Designing a nanobody against HisJ

A charged protein surface poses a chemical problem: water already satisfies its polar groups, so a binder must replace the hydrogen bonds it displaces while finding something nonpolar to bury. The site here, on the bacterial periplasmic histidine-binding protein HisJ, consisted of helices rich in aspartate, glutamate and lysine, flanked by loops.

Target sequence: MKIIKSIIAAAVLSAAAMSTAQAELRLGLDSAPYEPFYARTAGGEWKGFEIEVGEALCKAMNEECVWVPIAWDGIIPALTSNKIDAIVASMSITEERMKTIDFSNKYYNTPAALIAPKASEIKSLDDLKGKTVGVQVSTTHANFAEAKIPGATVKTYQDFNEHNQDLFAGRVDAIVADSLALEPFLKSKEGEGMEVKLTLKDEAIFGLGVGAGVRKADTELKDKFNKAIAQILEDGTYDEIAKKYFAFDIYGGAN

Starting nanobody: QVQLVESGGGLVQAGGSLRLSCAASRRTFRIIWMAWFRQAPGKEREFVAKIYSKTGKPTYGDSVKGRFTISRDKGKNTVYLQMDSLKPEDTAVYYCAALVLYDSSSPFDLYEYWGQGTQVTVSS

Here is the predicted structure of the unmutated complex.
């Protein structure tokens, strides 16, 4: 009887220790740099607006979070196959994506733009006929270029920076991407000869703003994100983060 | 449903002042913030100022900081934008906006509401 009581007490303590272990919440993001939203520092730490918001949300949820870099084209499959728990990666909430996953409330907007060389004669989408347009694979921008720029050749890239390099090299005539993510390139030496030609709007294709992607069955996590988003918006934490990166209100959007 | 009504727009000389007001029609929901945005012809909509309902803390866009002041009527659904040292570049339609939280059901739902806008014209 004493040996059995000791075995039961050890099993209970082991179960209690295991039950108090903190499960990490795995946040997927694009493995390629996506400034000002997320990138690694030279020291290997994550930085950027998306990182600071994501960590503020995790703090509000009382979750221990880890960042999991994944190639963009595989990020939704990684969520649905349970390799990550959420996508916190500048992912627009769209009806098409909601066929497969669910989203939190939006927590910012990022508009779309077409950029090209300053010397180019692009004043409308019709001027892209016979041109090559670079986009990142599996993005709303790729969908827009395919659906709305007939007569253009659409060239897809695995990561965001590859199409910027090809625009600089003259291998594509234009790029469609998030306007805010293009700003560091446009301000760089390589982007000096480039400019925004068009601001692009299409709610059906570009979506309703950025949200955290979750599995459809994970309604508890969705609710935790929504409560955390409301909390950081209400207590001013969101604005303290946002003003480090933007001179404007990224939540209400520029359009 | 929340309705926002702006007033106080008009024509003013450069260097002058205007005061805008925005009244929300209902307070049965929790307002997180009220804000002013503006849009000049041919330009994108620009953030002007925001005030948090819970803390009363204001924030400002860089182009208006030091010249504009957002405030609210305590206990009421009205916010004000005091615009001083006006420049021709301040000419725009000024929109009131509110972020509203519905927390009576799960999940928490957030909605943005927008007013019809009020014209401000600053002549040189």
């Amino acid at each position: 009887m004493k040996i059995i009581k000791s075995i039961i007490a050890a099993a209970v303590l082991s179960a209690a220790a295991m039950s108090t272990a903190q499960a990490e919440l795995r946040l997927g993001l694009d493995s390629a740099p996506y400034e000002p939203f997320y990138a690694r520092t030279a020291g290997g730490e994550w930085k950027g607006f998306e990182i600071e918001v994501g960590e503020a949300l995790c703090k509000a949820m009382n979750e221990e979070c880890v960042w999991v870099p994944i190639a963009w084209d595989g990020i939704i499959p990684a969520l649905t196959s349970n390799k990550i728990d959420a996508i916190v990666a500048s992912m627009s909430i769209t009806e098409e994506r909601m066929k497969t996953i669910d989203f939190s409330n939006k927590y910012y907007n990022t508009p779309a733009a077409l950029i090209a060389p300053k010397a180019s004669e692009i004043k409308s989408l019709d001027d892209l006929k016979g041109k090559t347009v670079g986009v990142q694979v599996s993005t709303t921008h790729a969908n827009f270029a395919e659906a709305k720029i007939p007569g253009a050749t659409v060239k897809t890239y695995q990561d965001f920076n590859e199409h910027n390099q090809d625009l600089f090299a003259g291998r594509v005539d234009a790029i469609v991407a998030d306007s805010l993510a293009l700003e560091p390139f446009l301000k760089s030496k390589e982007g000096e000869g480039m400019e925004v030609k068009l601001t692009l709007k299409d709610e059906a294709i570009f979506g309703l703003g950025v949200g955290a992607g979750v599995r459809k069955a994970d309604t508890e996590l969705k609710d935790k994100f929504n409560k955390a988003i409301a909390q950081i918006l209400e207590d001013g934490t969101y604005d303290e983060i946002a003003k480090k990166y933007f001179a404007f209100d990224i939540y209400g959007g520029a359009n | 449903q929340v309705q926002l009504v702006e007033s106080g727009g008009g024509l003013v000389q450069a260097g002058g002042s205007l005061r805008l007001s925005c009244a929300a029609s209902r307070r049965t929901f929790r307002i997180i913030w009220m804000a002013w945005f503006r849009q000049a012809p041919g330009k994108e909509r620009e953030f002007v100022a925001k005030i948090y309902s819970k803390t009363g803390k204001p924030t400002y866009g860089d182009s208006v900081k030091g010249r504009f002041t957002i405030s609210r009527d305590k206990g009421k659904n009205t916010v004000y934008l005091q615009m001083d040292s006006l420049k021709p570049e301040d000419t725009a339609v000024y929109y009131c906006a509110a972020l509203v939280l519905y927390d009576s059901s799960s999940p928490f739902d957030l909605y943005e509401y927008w007013g019809q806008g009020t014209q401000v014209t600053v002549s040189s």

Residues are numbered sequentially along each chain, without an antibody numbering scheme, and all edits were to the binder. Nothing was measured: the structures were computed, and each edit's effect was judged from how a prediction model scored the interface.

Step 1. L110S/E112Y changed CDR3, where L110 lay against target loop residue N105, and E112 paired with target K106 and touched Y251. Computed binding was essentially unchanged, so the starting design stayed. The pose shifted, with S110 hydrogen-bonding to target Y251 and Y112 to D249, while binder W33, F37 and F47 lost contacts. Gains and losses may have cancelled.

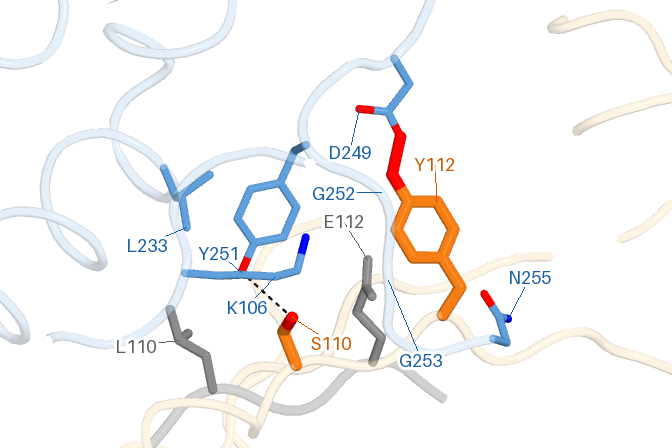
L110S/E112Y near target K106, D249 and Y251, with old side chains gray, new ones orange and target residues blue. The close-ups each come from a single predicted structure, whose polar contacts are dashed; the description keeps to bonds found in a majority of the models.

Step 2. F108S replaced a CDR3 phenylalanine that rested on target helix residue K227 and bonded through its backbone to N105. The modelled interface improved, and this became the best design so far. S108 still touched K227 but made backbone hydrogen bonds to target D223 and N226, while binder D109 and L110 bonded to N105. Removing the ring probably let the loop settle against the helix.

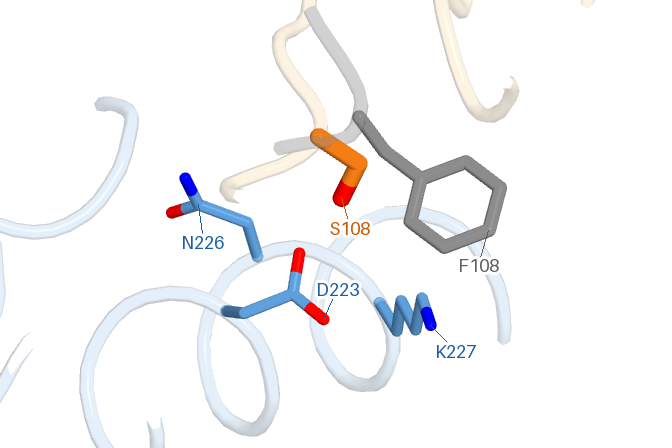
F108S with target D223, N226 and K227.

Step 3. W33Y/S106G/D109Y altered W33 in CDR1, which packed against target Y251, and two CDR3 residues: S106, by now without a stable contact, and D109, bonded to target N105. The variant was far inferior by the score and was dropped. The model could not place it reliably, leaving the cause unresolved.

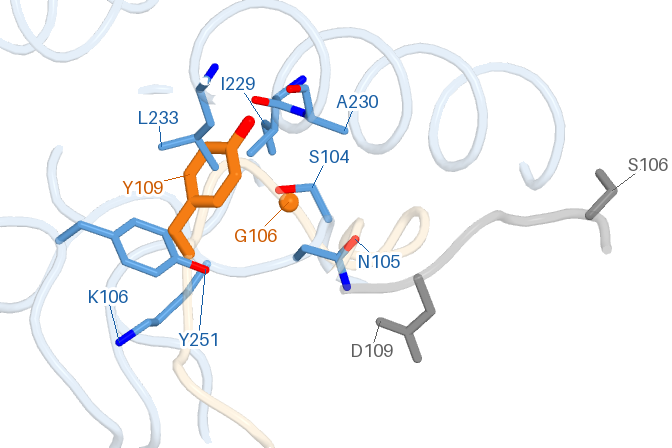
S106G and D109Y near target N105 and K106, with the variant laid onto the earlier pose.

Step 4. P107I removed a CDR3 proline nestled against target helix residues K222 and D223. Computed binding went down, and proline stayed. I107 only grazed D223, and the bonds from binder D109 and L110 to target N105 disappeared. Proline restricts the backbone, so it may have held its neighbours in bonding position.

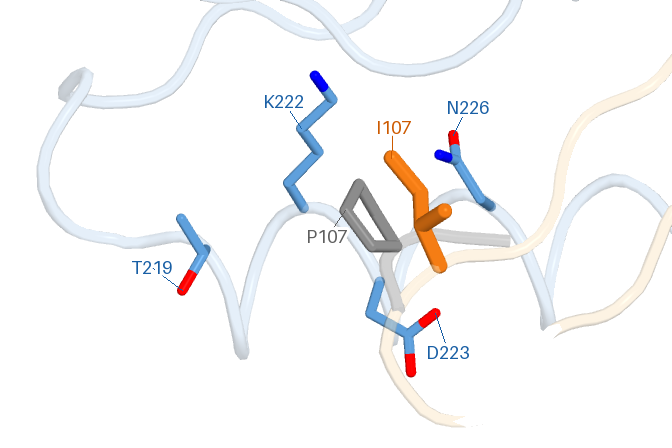
P107I with target K222, D223 and N226.

Step 5. K57R/E112D kept both charges. K57 in CDR2 had paired with target helix residue E240, while E112 reached target K106, G253 and A254. The pair was expected to reduce affinity and was discarded. R57 switched to target D239, which lost its salt bridge to binder K50 and its hydrogen bond to Y52. The shorter D112 no longer reached K106. Either disruption could have been responsible.

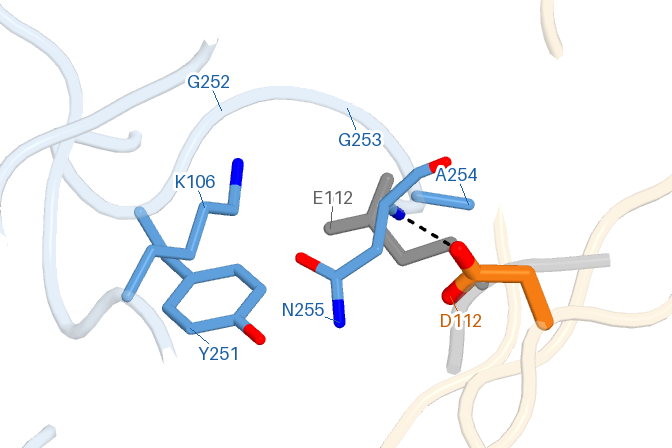
E112D with target K106, A254 and N255.

Step 6. S108D/D109Y changed the CDR3 residues that hydrogen-bonded to target D223 and N226, and to N105, respectively. The modelled interface deteriorated sharply, and neither edit was kept. D108 only brushed the target, and Y109 found no lasting partner. Repulsion between D108 and target D223 was plausible, though the edits could not be separated here.

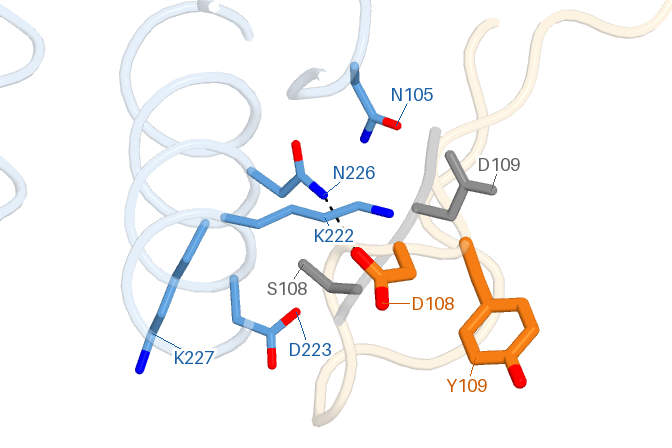
S108D/D109Y with target N105, D223 and N226.

Step 7. L101H/E112R replaced CDR3's L101, which covered target helix residue A230, and reversed the charge facing target K106. Computed binding fell steeply, so both were rejected. R112 found a salt bridge with target D249, but H101 made no consistent contact, and binder P107 and S108 let go of target D223. One new ion pair apparently could not offset the loosening along the helix.

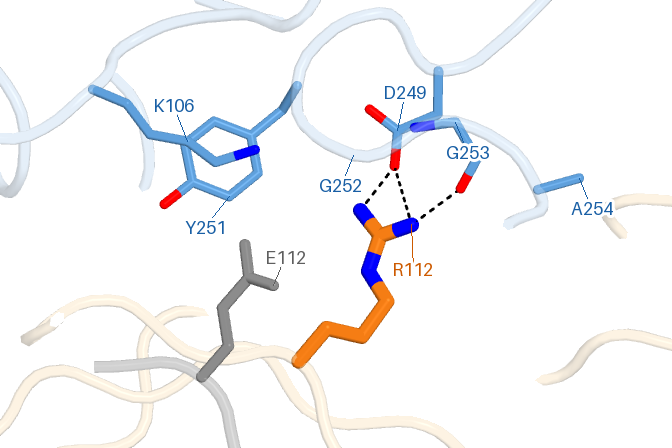
E112R with target K106, D249 and G252.

Step 8. D109Y, on its own, replaced the aspartate bonded to target N105. It was inferior by the score, and aspartate remained. Y109 hardly reached target N105 and N226, suggesting that a bulky ring could not reproduce the short polar link. The larger losses in steps 3 and 6 probably involved the accompanying edits too.

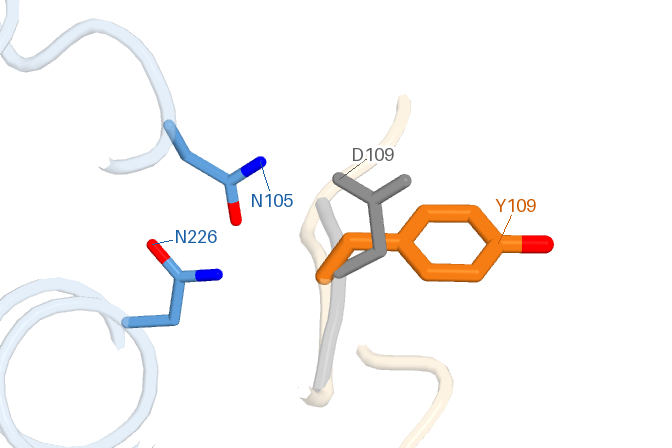
D109Y with target N105 and N226.

Step 9. R30N/Y52L/K57R changed CDR1's R30, paired with target helix residue E234; CDR2's Y52, which touched target L233 and hydrogen-bonded to D239; and K57, paired with target E240. The combination was expected to enhance affinity and became the best design so far. N30 had no regular partner, L52 skimmed the surface around target L233 and D239, and R57 kept the E240 bridge. These sparser contacts did not explain the gain, and no single edit could be credited.

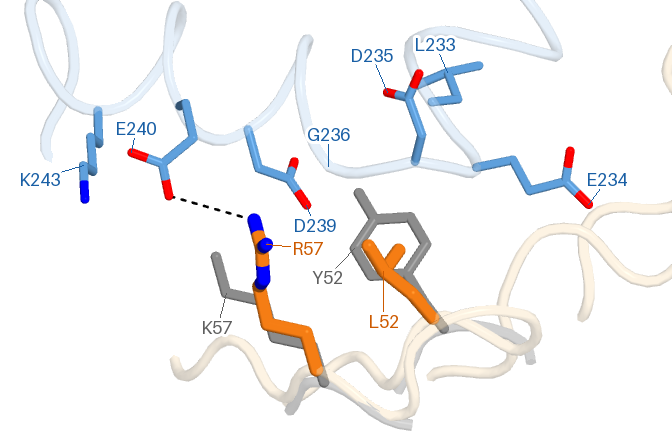
Y52L and K57R with target L233, D239 and E240.

Step 10. K54F/D109E replaced a CDR2 lysine lying against target E234 and lengthened the side chain bonded to target N105. The modelled interface deteriorated badly, and the variant was set aside. The pose moved, and neither new residue held a contact. Losing a positive charge beside an acidic patch, or misplacing the carboxylate at 109, could have contributed.

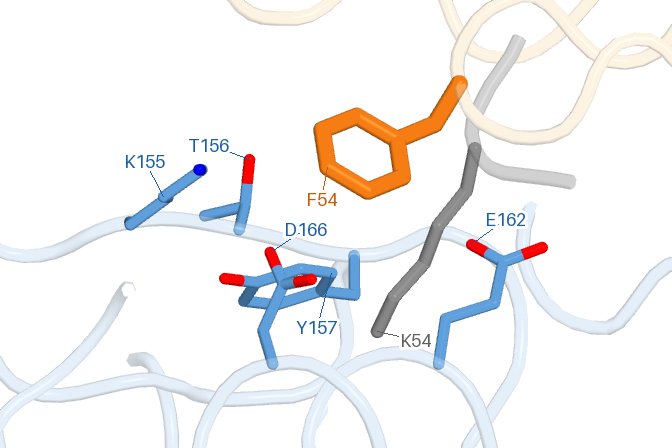
K54F with target K155, Y157 and E162, the old binder laid onto the new pose.

Step 11. L110Y enlarged a CDR3 leucine that sat against target N105 and A230 and bonded to N105 through its backbone. Computed binding dropped a long way, so leucine stayed. Y110 gained hydrogen bonds to the target backbone at N226 and A230, but binder L101 lost A230, and P107 and S108 lost contacts with target D223. The ring probably crowded its neighbours off the helix.

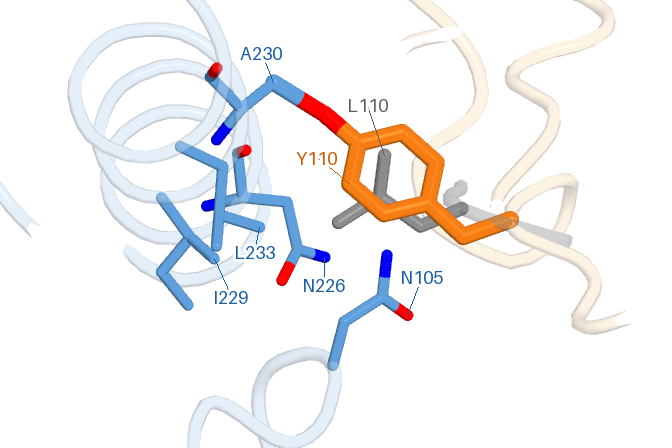
L110Y with target N105, N226 and A230.

Step 12. I32V/L52M/L110I made conservative swaps at CDR1's I32, packed against target L233 and E234; at the lightly engaged L52; and at L110, against target N105 and A230. The result was much inferior by the score and was not kept. No dependable pose emerged. Side-chain shape may have mattered, but at which position was unclear.

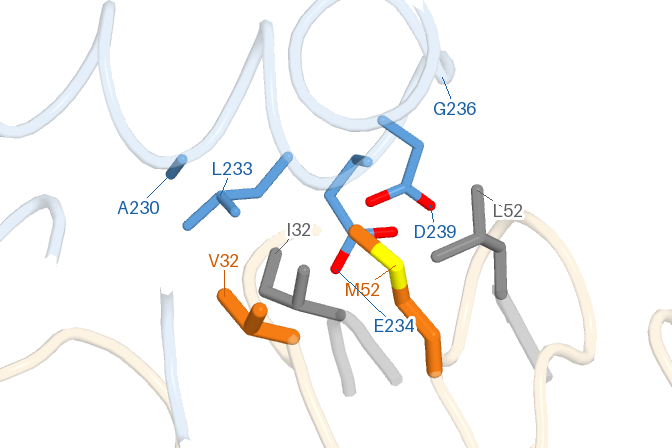
I32V and L52M with target L233, E234 and D239.

Step 13. L99M changed a CDR3 leucine in contact with target loop residue Y251. This single edit was expected to reduce affinity greatly, and was rejected. The model found no convincing placement, so no new contacts could be read. Branched leucine may have supported Y251, or CDR3 itself, better than flexible methionine.

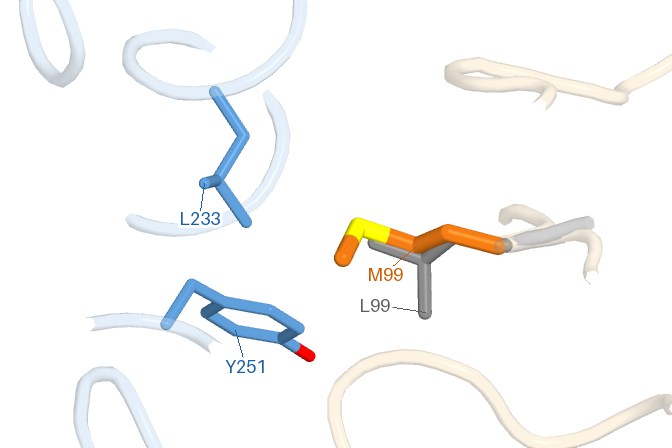
L99M with target L233 and Y251, the variant laid onto the earlier pose.

Step 14. K50H/S108Y/L110Y altered CDR2's salt bridge to target D239, the serine bonded to target D223 and N226, and the leucine against target N105 and A230. Computed binding went far down, and nothing was carried forward. The pose was too uncertain to interpret, although L110Y alone had already caused a large loss.

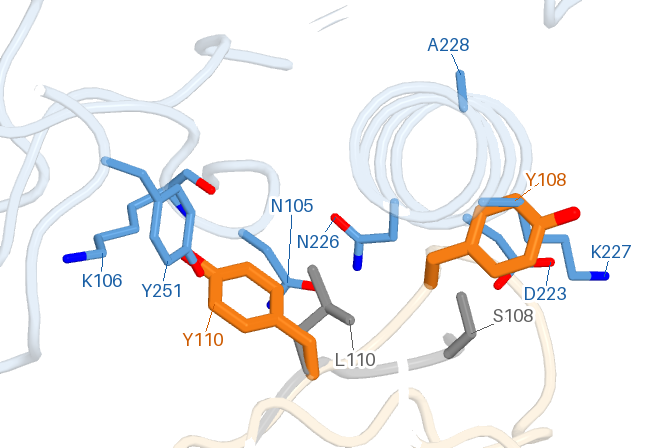
S108Y and L110Y near target N105, D223 and N226, with the variant laid onto the earlier pose.

Step 15. K50Y/P107V/D109T changed the residues facing target D239, K222 and D223, and N105, respectively. The modelled interface deteriorated greatly, and the edits were dropped. Y50 offered D239 a neutral hydrogen bond in place of a salt bridge, while V107 and T109 made only glancing contacts. Several weakened attachments probably added up.

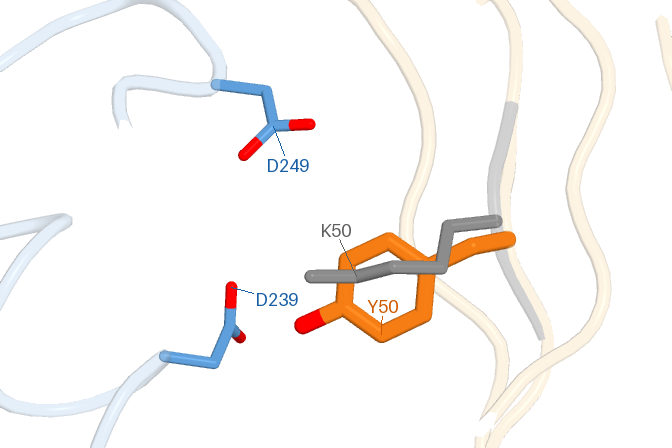
K50Y with target D239 and D249.

Step 16. W33Y/P58T exchanged the CDR1 ring against target Y251 and replaced a CDR2 proline with no persistent target contact. The variant was superior by the score and became the best design so far. Y33 preserved the packing, T58 remained unengaged, and binder E112 gave up target K106 while bonding to the backbone of G253. The smaller ring or a freer CDR2 backbone may have helped, but neither was tested alone.

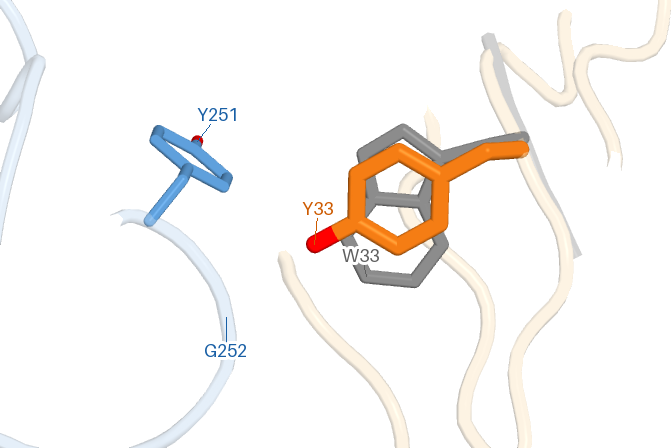
W33Y with target Y251 and G252.

Step 17. R57K restored lysine where arginine paired with target E240, close to the like charge of K243. Computed binding stayed about level, and R57 was retained. K57 made no steady contact, so that salt bridge apparently contributed little.

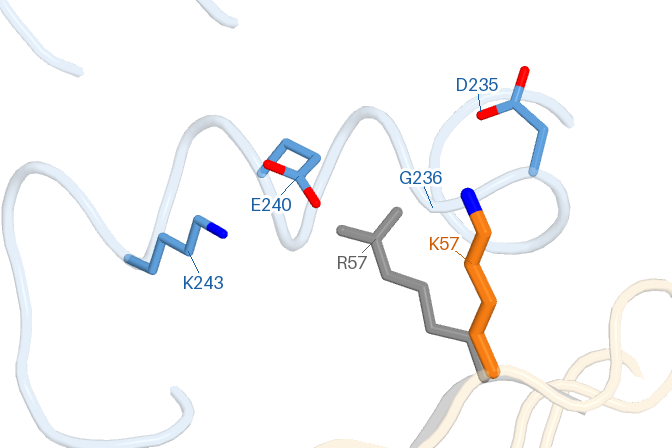
R57K with target E240 and K243.

The best design overall came from step 16. It carried R30N/W33Y/Y52L/K57R/P58T/F108S, had a confidently predicted interface, and was far superior to the start by the score.

Final nanobody: QVQLVESGGGLVQAGGSLRLSCAASRRTFNIIYMAWFRQAPGKEREFVAKILSKTGRTTYGDSVKGRFTISRDKGKNTVYLQMDSLKPEDTAVYYCAALVLYDSSSPSDLYEYWGQGTQVTVSS

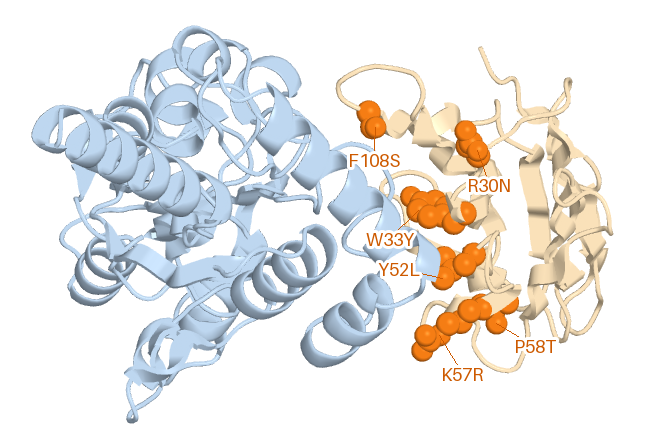
The final complex, with the target pale blue, the binder pale orange and side chains that differ from the start as orange spheres.

For this target, the predictions favored a CDR3 fitted closely against N105 and the helix from K222 to A230. On the binder, that meant rigid proline at 107, small serine at 108, a short carboxylate at 109 and leucine at 110. Target Y251 was best served by leucine at 99, with tyrosine or tryptophan at 33. Binder I32 and L101 covered the nonpolar L233 and A230, and K50 paired with the acidic D239 and D249, although these positions were changed only alongside others.

The predictions disfavored aromatic rings at binder positions 108 to 110, isoleucine at 107 and methionine at 99. Salt bridges from positions 30, 57 and 112 appeared dispensable, and new polar contacts did not pay when they came with a loosening of CDR3 from the helix.